Scientist: The target is a probable FK506-binding protein from Corynebacterium glutamicum.

Target sequence: MEKPQIELPVGPAPEDLVISDIIVGEGAEARPGGEVEVHYVGVDFETGEEFDSSWDRGQTSQFPLNGLIAGWQEGIPGMKVGGRRQLTIPPEAAYGPEGSGHPLSGRTLVFIIDLISA

Starting minibinder: MSKEEIIELMIEKAKEVLKENGLDPGDDYNVSVLELPEFILLSMSVKKDNEEKFVSVIYDKKKGEIIEAEPTLAPWLYQR

Colleague: All structures and binding outcomes here are predictions from modelled interfaces, not measurements.

Scientist: What is expected of Val33→Lys/Phe39→Thr/Tyr78→Trp relative to the starting binder? Val33 has no steady contact, Phe39 rests on target Pro103, and Tyr78's backbone hydrogen-bonds to target Tyr95.

Colleague: Predicted binding is comparable, so the start remains the current lead. Thr39 still meets Pro103, and Trp78 keeps the bond while adding target Gly67. A backbone bond plausibly survives a change of ring.

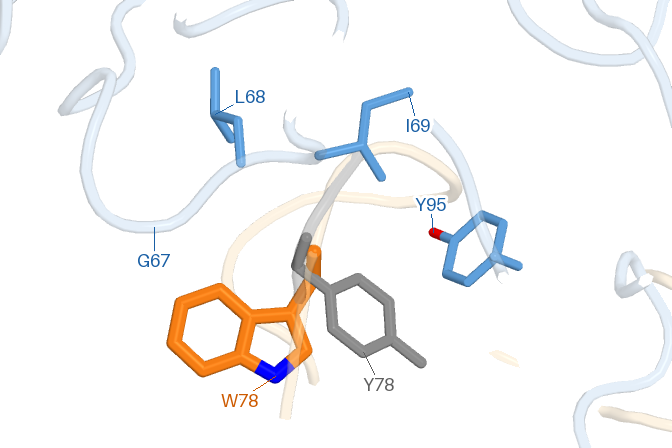
Tyr78→Trp, with the old side chain gray, the new one orange, and target Gly67, Leu68, Ile69 and Tyr95 blue. Only one of the repeated predictions is pictured each time, with dashes for its possible hydrogen bonds; the text goes by what most predictions agree on, which may be fewer bonds.

Scientist: How does Trp76→Phe/Leu77→Gly/Gln79→Arg compare? Trp76 lies against target Phe51, Asp52 and Leu104. Leu77 fills a target pocket of Tyr40, Phe63, Leu68, Trp72 and Phe111, and Gln79 hydrogen-bonds to target Gly67 and Leu68.

Colleague: It closely matches the current lead in predicted affinity. Phe76 keeps Phe51 and Asp52, but Gly77 vacates the pocket and Arg79 finds no steady partner. The contacts don't explain why those losses are tolerated.

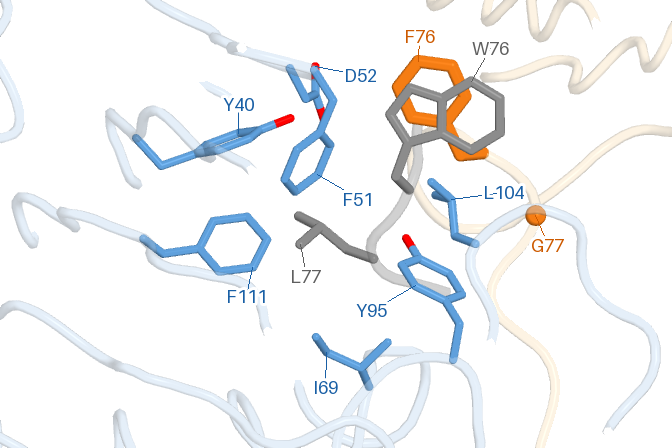
Trp76→Phe/Leu77→Gly, with target Tyr40, Phe51, Asp52 and Phe111.

Scientist: Would Ile58→Val/Leu73→Gln/Leu77→Val be preferred? Ile58 touches target Pro103, Leu73 touches target Gly67, and Leu77 occupies the pocket.

Colleague: No, the current lead is predicted to bind far better. No reliable pose emerges. Trimming or replacing three hydrophobic side chains together may remove too much packing.

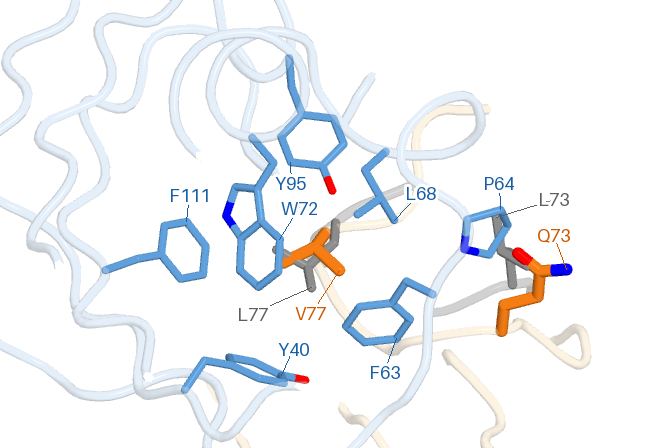
Leu73→Gln/Leu77→Val, with target Phe63, Pro64, Leu68 and Trp72.

Scientist: Should Leu41→Val/Lys63→Glu/Leu77→Gly bind worse? Besides the pocket leucine, it changes Leu41, on a strand against target Pro103 and Leu104, and binder Lys63, which has no steady contact.

Colleague: Yes, it is predicted to be far worse, with no dependable pose. Gly77 is tolerated in the earlier design, so the accompanying mutations probably matter, perhaps by weakening a second hydrophobic patch.

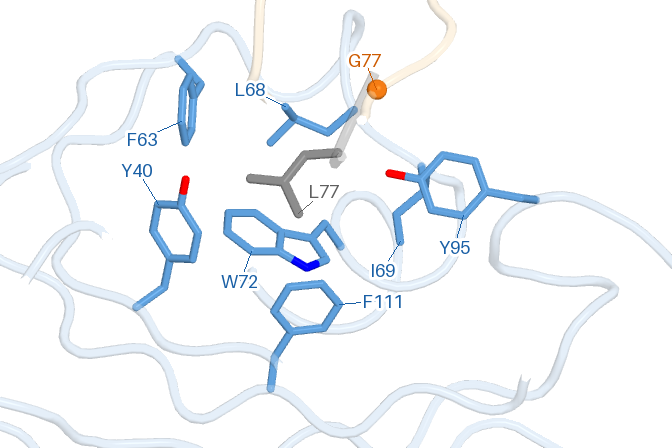
Leu77→Gly, with target Tyr40, Phe63, Trp72 and Phe111.

Scientist: Leu77→Ile/Gln79→Pro: keep or toss? These loop residues pair their backbones with target Ile69 and Gly67, respectively.

Colleague: Toss; predicted binding worsens, and the placement is uncertain. Proline lacks a backbone NH and isoleucine branches near the backbone, so together they may unsettle the loop in this design.

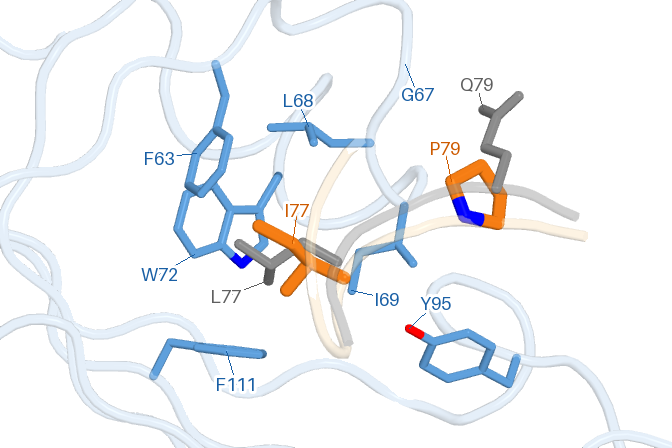
Leu77→Ile/Gln79→Pro, with target Gly67, Leu68, Ile69 and Trp72.

Scientist: What is expected of Ser32→Glu/Trp76→Phe/Leu77→Phe? Ser32 grazes target Phe51 and Asp52, where Trp76 sits, and Leu77 is in the pocket.

Colleague: Binding is likely comparable to the current lead. Phe76 retains those two partners and Phe77 fills the pocket, which apparently accepts a ring. Glu32 forms a salt bridge with target Arg57, perhaps offset by repulsion from target Glu50, Asp52 and Asp56.

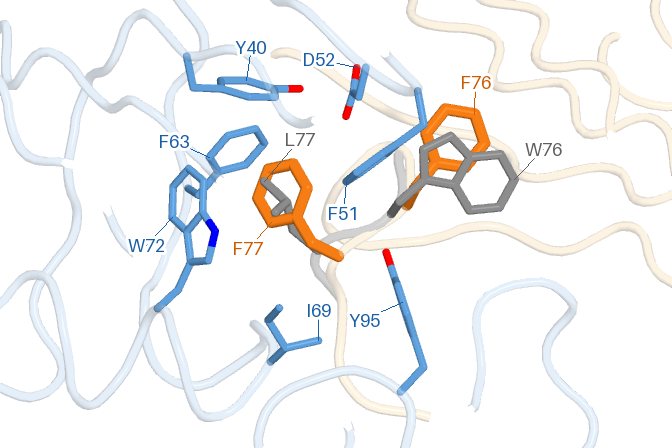
Trp76→Phe/Leu77→Phe, with target Phe51, Asp52, Phe63 and Trp72.

Scientist: How does Asn30→Glu/Glu52→Gln/Leu73→Ile compare? Asn30 touches target Arg57, binder Glu52 salt-bridges to it and hydrogen-bonds to target Gln59 and Ser61, and Leu73 meets target Gly67.

Colleague: Predicted affinity is about the same. Glu30 only brushes Arg57, and Gln52 loses the bridge but keeps the Ser61 bond. Ile73 adds target Pro64, which may compensate.

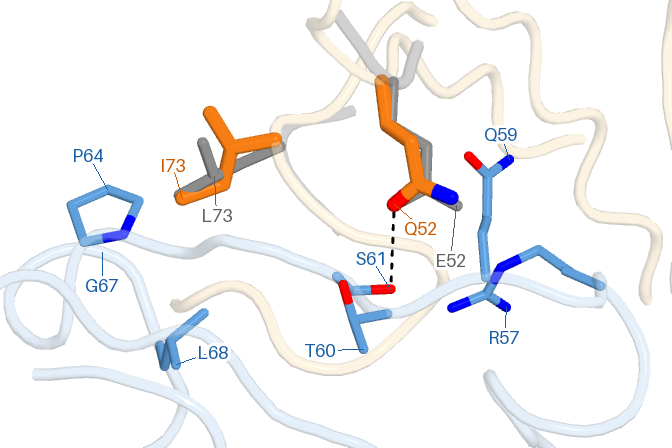
Glu52→Gln/Leu73→Ile, with target Arg57, Ser61, Pro64 and Gly67.

Scientist: Would Ser32→Lys/Ser45→Asp be preferred? Both strand serines make glancing contacts, Ser32 with target Phe51 and Asp52, and Ser45 with target Arg57.

Colleague: No, the current lead is expected to bind better. Without a trustworthy pose, I can only suggest that charges here are costly to shield from water.

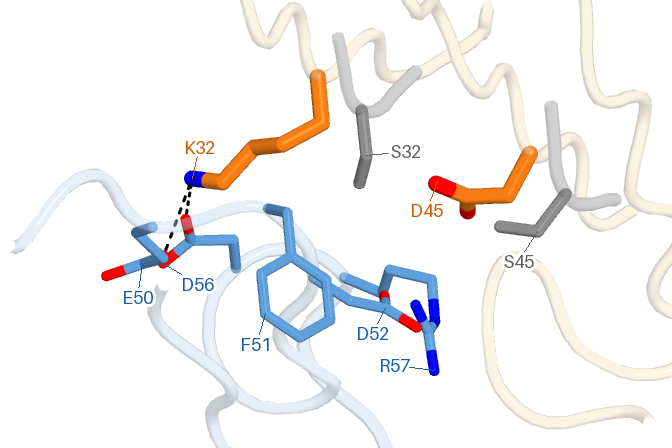
Ser32→Lys/Ser45→Asp, with target Phe51, Asp52, Asp56 and Arg57.

Scientist: Should Phe39→Lys/Glu52→Gln/Leu77→Gly bind worse? The old residues engage the target's Pro103, Arg57 and pocket, respectively.

Colleague: Yes, far worse in the prediction, with no settled pose. Gln52 and Gly77 each appear in a tolerated design, so Lys39 or the combined losses may be responsible.

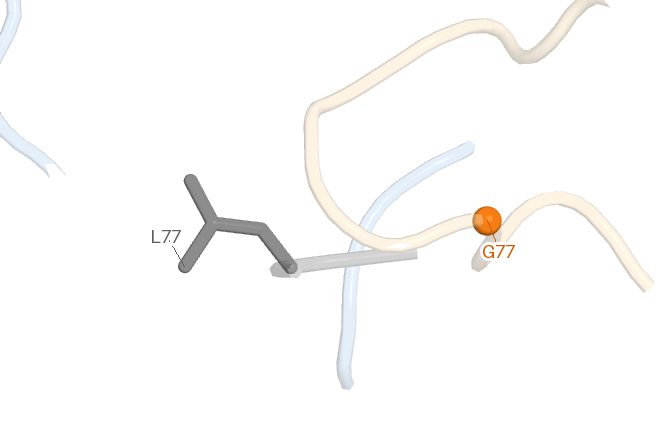
Leu77→Gly, with the old binder superimposed on the new pose.

Scientist: Ser32→Val/Ser45→Asp/Arg80→Tyr: keep or toss? The serines skim target Phe51, Asp52 and Arg57, while Arg80 rests on target His102.

Colleague: Toss; computed binding worsens greatly, and the pose is unreliable. Both designs containing Asp45 fare poorly, which makes it suspect, though neither isolates it.

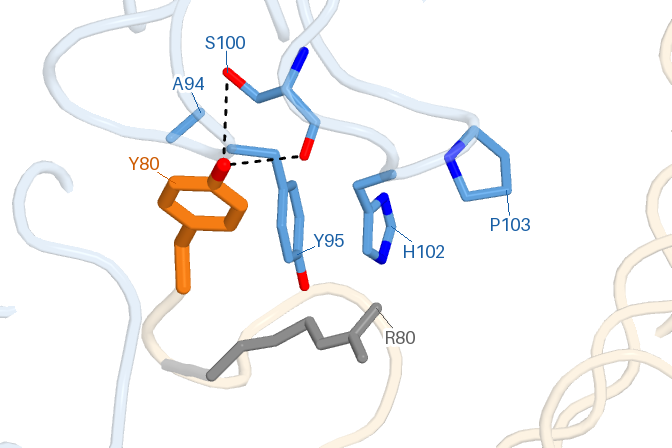
Arg80→Tyr, with target Tyr95, His102 and Pro103.

Scientist: What is expected of Phe39→Ile/Phe54→Ile/Pro75→Tyr? Phe39 touches target Pro103, Phe54 target Arg57 and Phe63, and Pro75 target Asp52 and Phe63.

Colleague: Severely impaired binding is predicted, without a clear pose. Losing Phe54's broad ring or Pro75's restraint on the loop could each contribute.

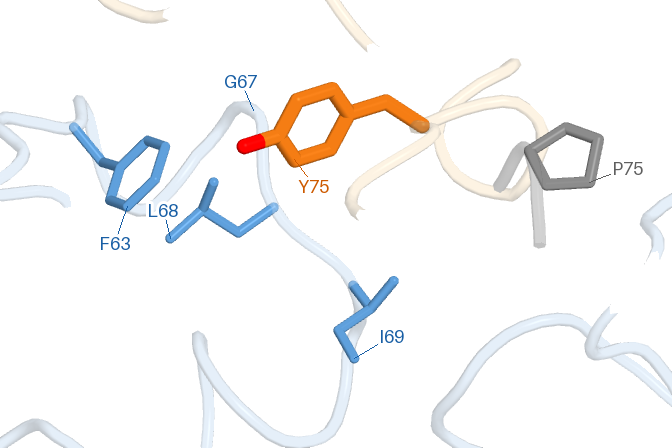
Pro75→Tyr, with the old binder overlaid on the new pose beside target Phe63, Gly67, Leu68 and Ile69.

Scientist: How does Ser32→Phe/Trp76→Leu compare? Both old residues face target Phe51 and Asp52, with Trp76 making the firmer contact.

Colleague: It falls short of the current lead in predicted affinity and cannot be placed confidently. Since Phe76 is tolerated, that position may need an aromatic ring, although crowding by Phe32 is also possible.

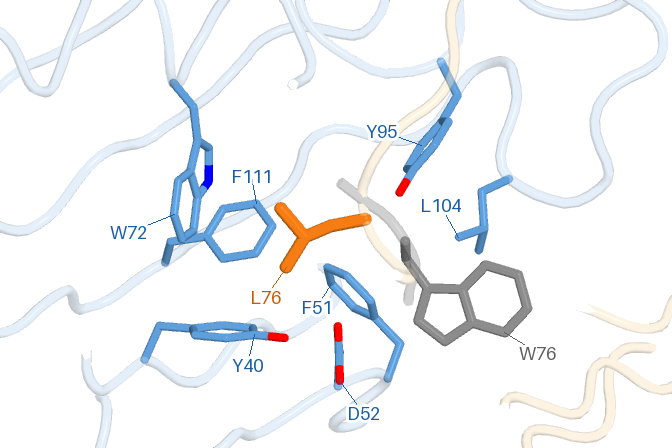
Trp76→Leu, with target Phe51, Asp52, Tyr95 and Leu104.

Scientist: Would Glu8→Lys/Asn30→Tyr/Leu77→Ile be preferred? Glu8, on the binder's helix, has no steady contact, Asn30 touches target Arg57, and Leu77 fills the pocket.

Colleague: Yes, it is predicted to bind better and becomes the current lead. Tyr30 spans target Asp56 and Arg57, Ile77 keeps the pocket and the backbone bond to target Ile69, and Lys8 has no partner. Tyrosine's broader surface may help, but its effect isn't isolated.

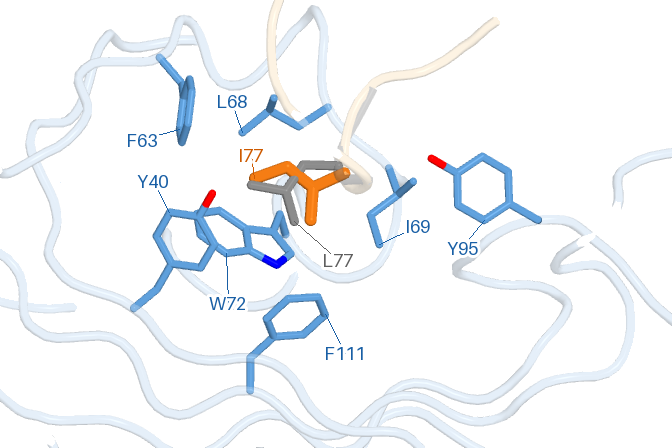
Leu77→Ile, with target Phe63, Ile69, Trp72 and Phe111.

Scientist: Should adding Leu34→Tyr/Gln79→Pro make it bind worse? Leu34 lies against target Glu49 and Phe51, and Gln79 contacts target Leu68 and bonds to target Gly67's backbone.

Colleague: No, binding is predicted to improve, making this the current lead. Tyr34 hydrogen-bonds to target Asp44 and Thr47 and covers target Glu49, Glu50 and Phe51. Pro79 loses the backbone bond but rests on target Leu68 and Ile69. Ile77 with Pro79 fares worse in the starting binder, so added support, perhaps from the tyrosines, seems to matter.

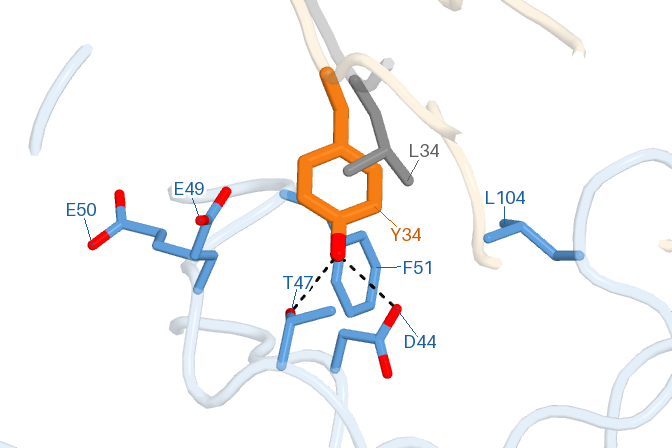
Leu34→Tyr, with target Asp44, Thr47, Glu49 and Phe51.

Scientist: Asn50→Gly/Lys53→Arg/Leu73→Ile: keep or toss? The first two have no steady target contact, and Leu73 now just grazes target Phe63 and Gly67.

Colleague: Keep; predicted binding improves, and all three join the current lead. Ile73 meets target Pro64, while Gly50 and Arg53 still lack partners. That contact also appears in an earlier design without a gain, so indirect effects, such as glycine easing a turn, may contribute.

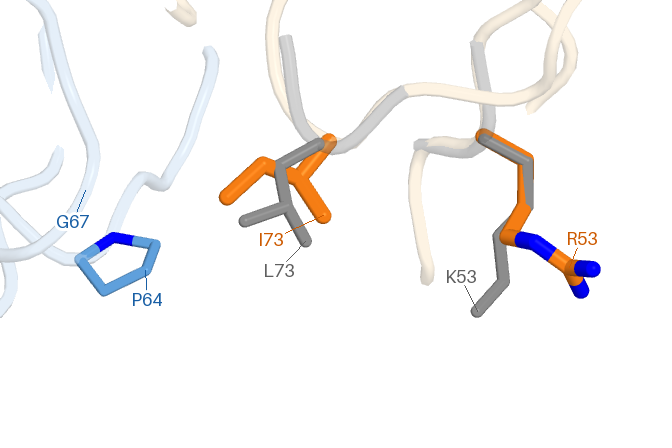
Lys53→Arg/Leu73→Ile, with target Pro64 and Gly67.

Scientist: What is expected of Tyr30→Glu/Phe39→Lys/Tyr78→Lys? Tyr30 covers target Asp56 and Arg57, Phe39 target Pro103, and Tyr78 target Gly67.

Colleague: Binding is likely much impaired, and no convincing pose emerges. Exchanging three rings for charges probably sacrifices packing. Both Lys39 designs fare badly, though each carries other mutations.

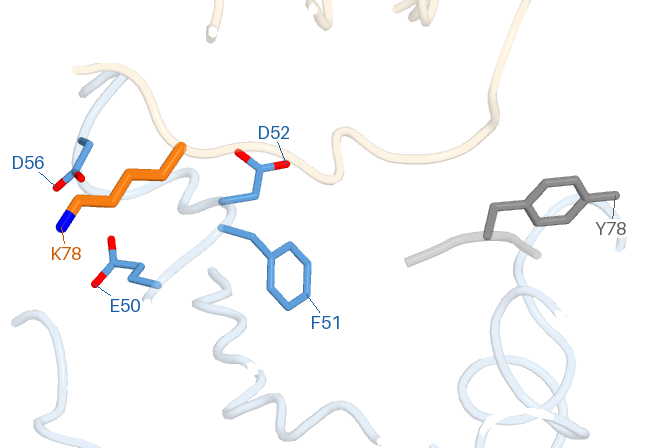
Tyr78→Lys, with the old binder overlaid on the new pose beside target Glu50, Phe51, Asp52 and Asp56.

Scientist: How does Glu52→Asn/Phe54→Tyr/Ala74→Trp compare? Glu52 bonds to target Arg57, Gln59 and Ser61, while Phe54 and Ala74 both touch target Phe63.

Colleague: It falls far short in predicted affinity, with an uncertain pose. Asparagine lacks glutamate's reach and charge, and tryptophan may not fit where alanine sits.

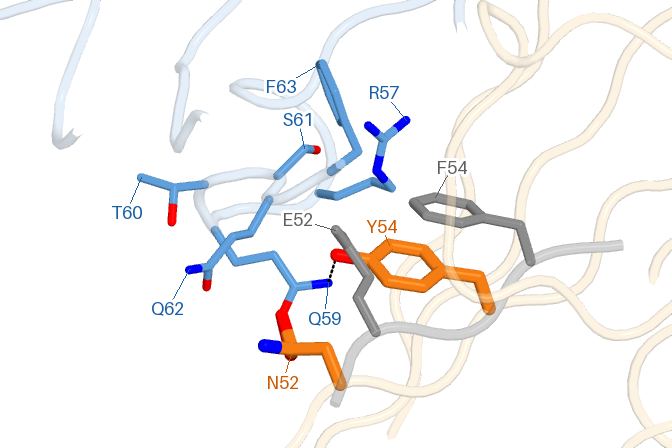
Glu52→Asn/Phe54→Tyr, with target Arg57, Gln59, Ser61 and Phe63.

Scientist: Would Glu52→Ser/Ile73→Val/Ile77→Tyr be preferred? Glu52 holds that same polar network, Ile73 touches target Pro64, and Ile77 occupies the pocket.

Colleague: No, the current lead is predicted to bind far better. Ser52 only brushes target Thr60, and Val73 shifts to target Gly67. Tyr77 keeps a backbone bond to target Tyr95 but loses the pocket and the bond to target Ile69. Since phenylalanine fits in an earlier design, the hydroxyl may be unwelcome, though the lost polar network could matter as much.

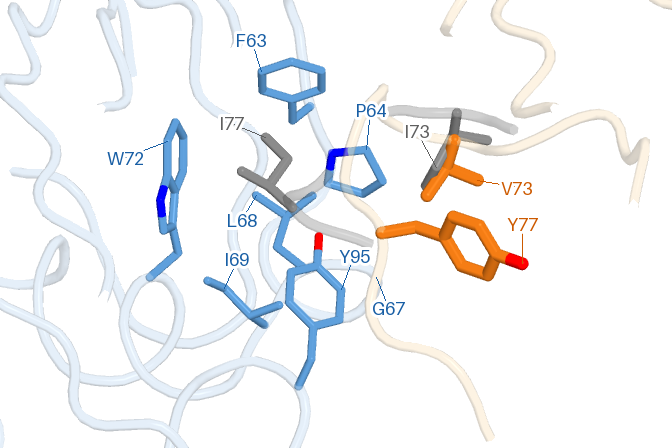
Ile73→Val/Ile77→Tyr, with target Phe63, Pro64, Ile69 and Tyr95.

Scientist: Which design is best overall?

Colleague: The one carrying Glu8→Lys/Asn30→Tyr/Leu34→Tyr/Asn50→Gly/Lys53→Arg/Leu73→Ile/Leu77→Ile/Gln79→Pro. It is predicted to bind far better than the start, with a confidently modelled interface.

Its sequence: MSKEEIIKLMIEKAKEVLKENGLDPGDDYYVSVYELPEFILLSMSVKKDGEERFVSVIYDKKKGEIIEAEPTIAPWIYPR

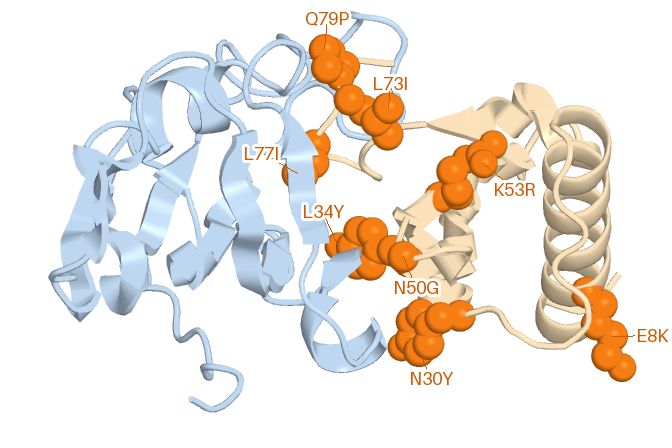
The final complex, with the target pale blue, the binder pale orange, and side chains that differ from the start as orange spheres.

Scientist: So what does this target want from a binder?

Colleague: The predictions favor a loop that sets a hydrophobic residue 77, such as isoleucine, leucine or phenylalanine, against target Phe63, Trp72 and Phe111, with backbone bonds to target Ile69 and Tyr95. Beside it, they favor an aromatic residue 76 over target Phe51 and Ile73 on target Pro64.

On the binder's strands, they favor Tyr30 over target Asp56 and Arg57, Tyr34 bonding to target Asp44 and Thr47, and a long polar residue 52 reaching target Ser61. Binder Phe54 and Ala74 cover target Phe63, while Leu36, Phe39, Leu41 and Ile58 surround target Pro103.

They disfavor Asp45, Lys39, Leu76, valine or tyrosine at 77, and bulky rings at 74 or 75 in the binder, and Gly77 is risky. Because every mutation comes with others, these preferences are inferences that depend on the rest of the design.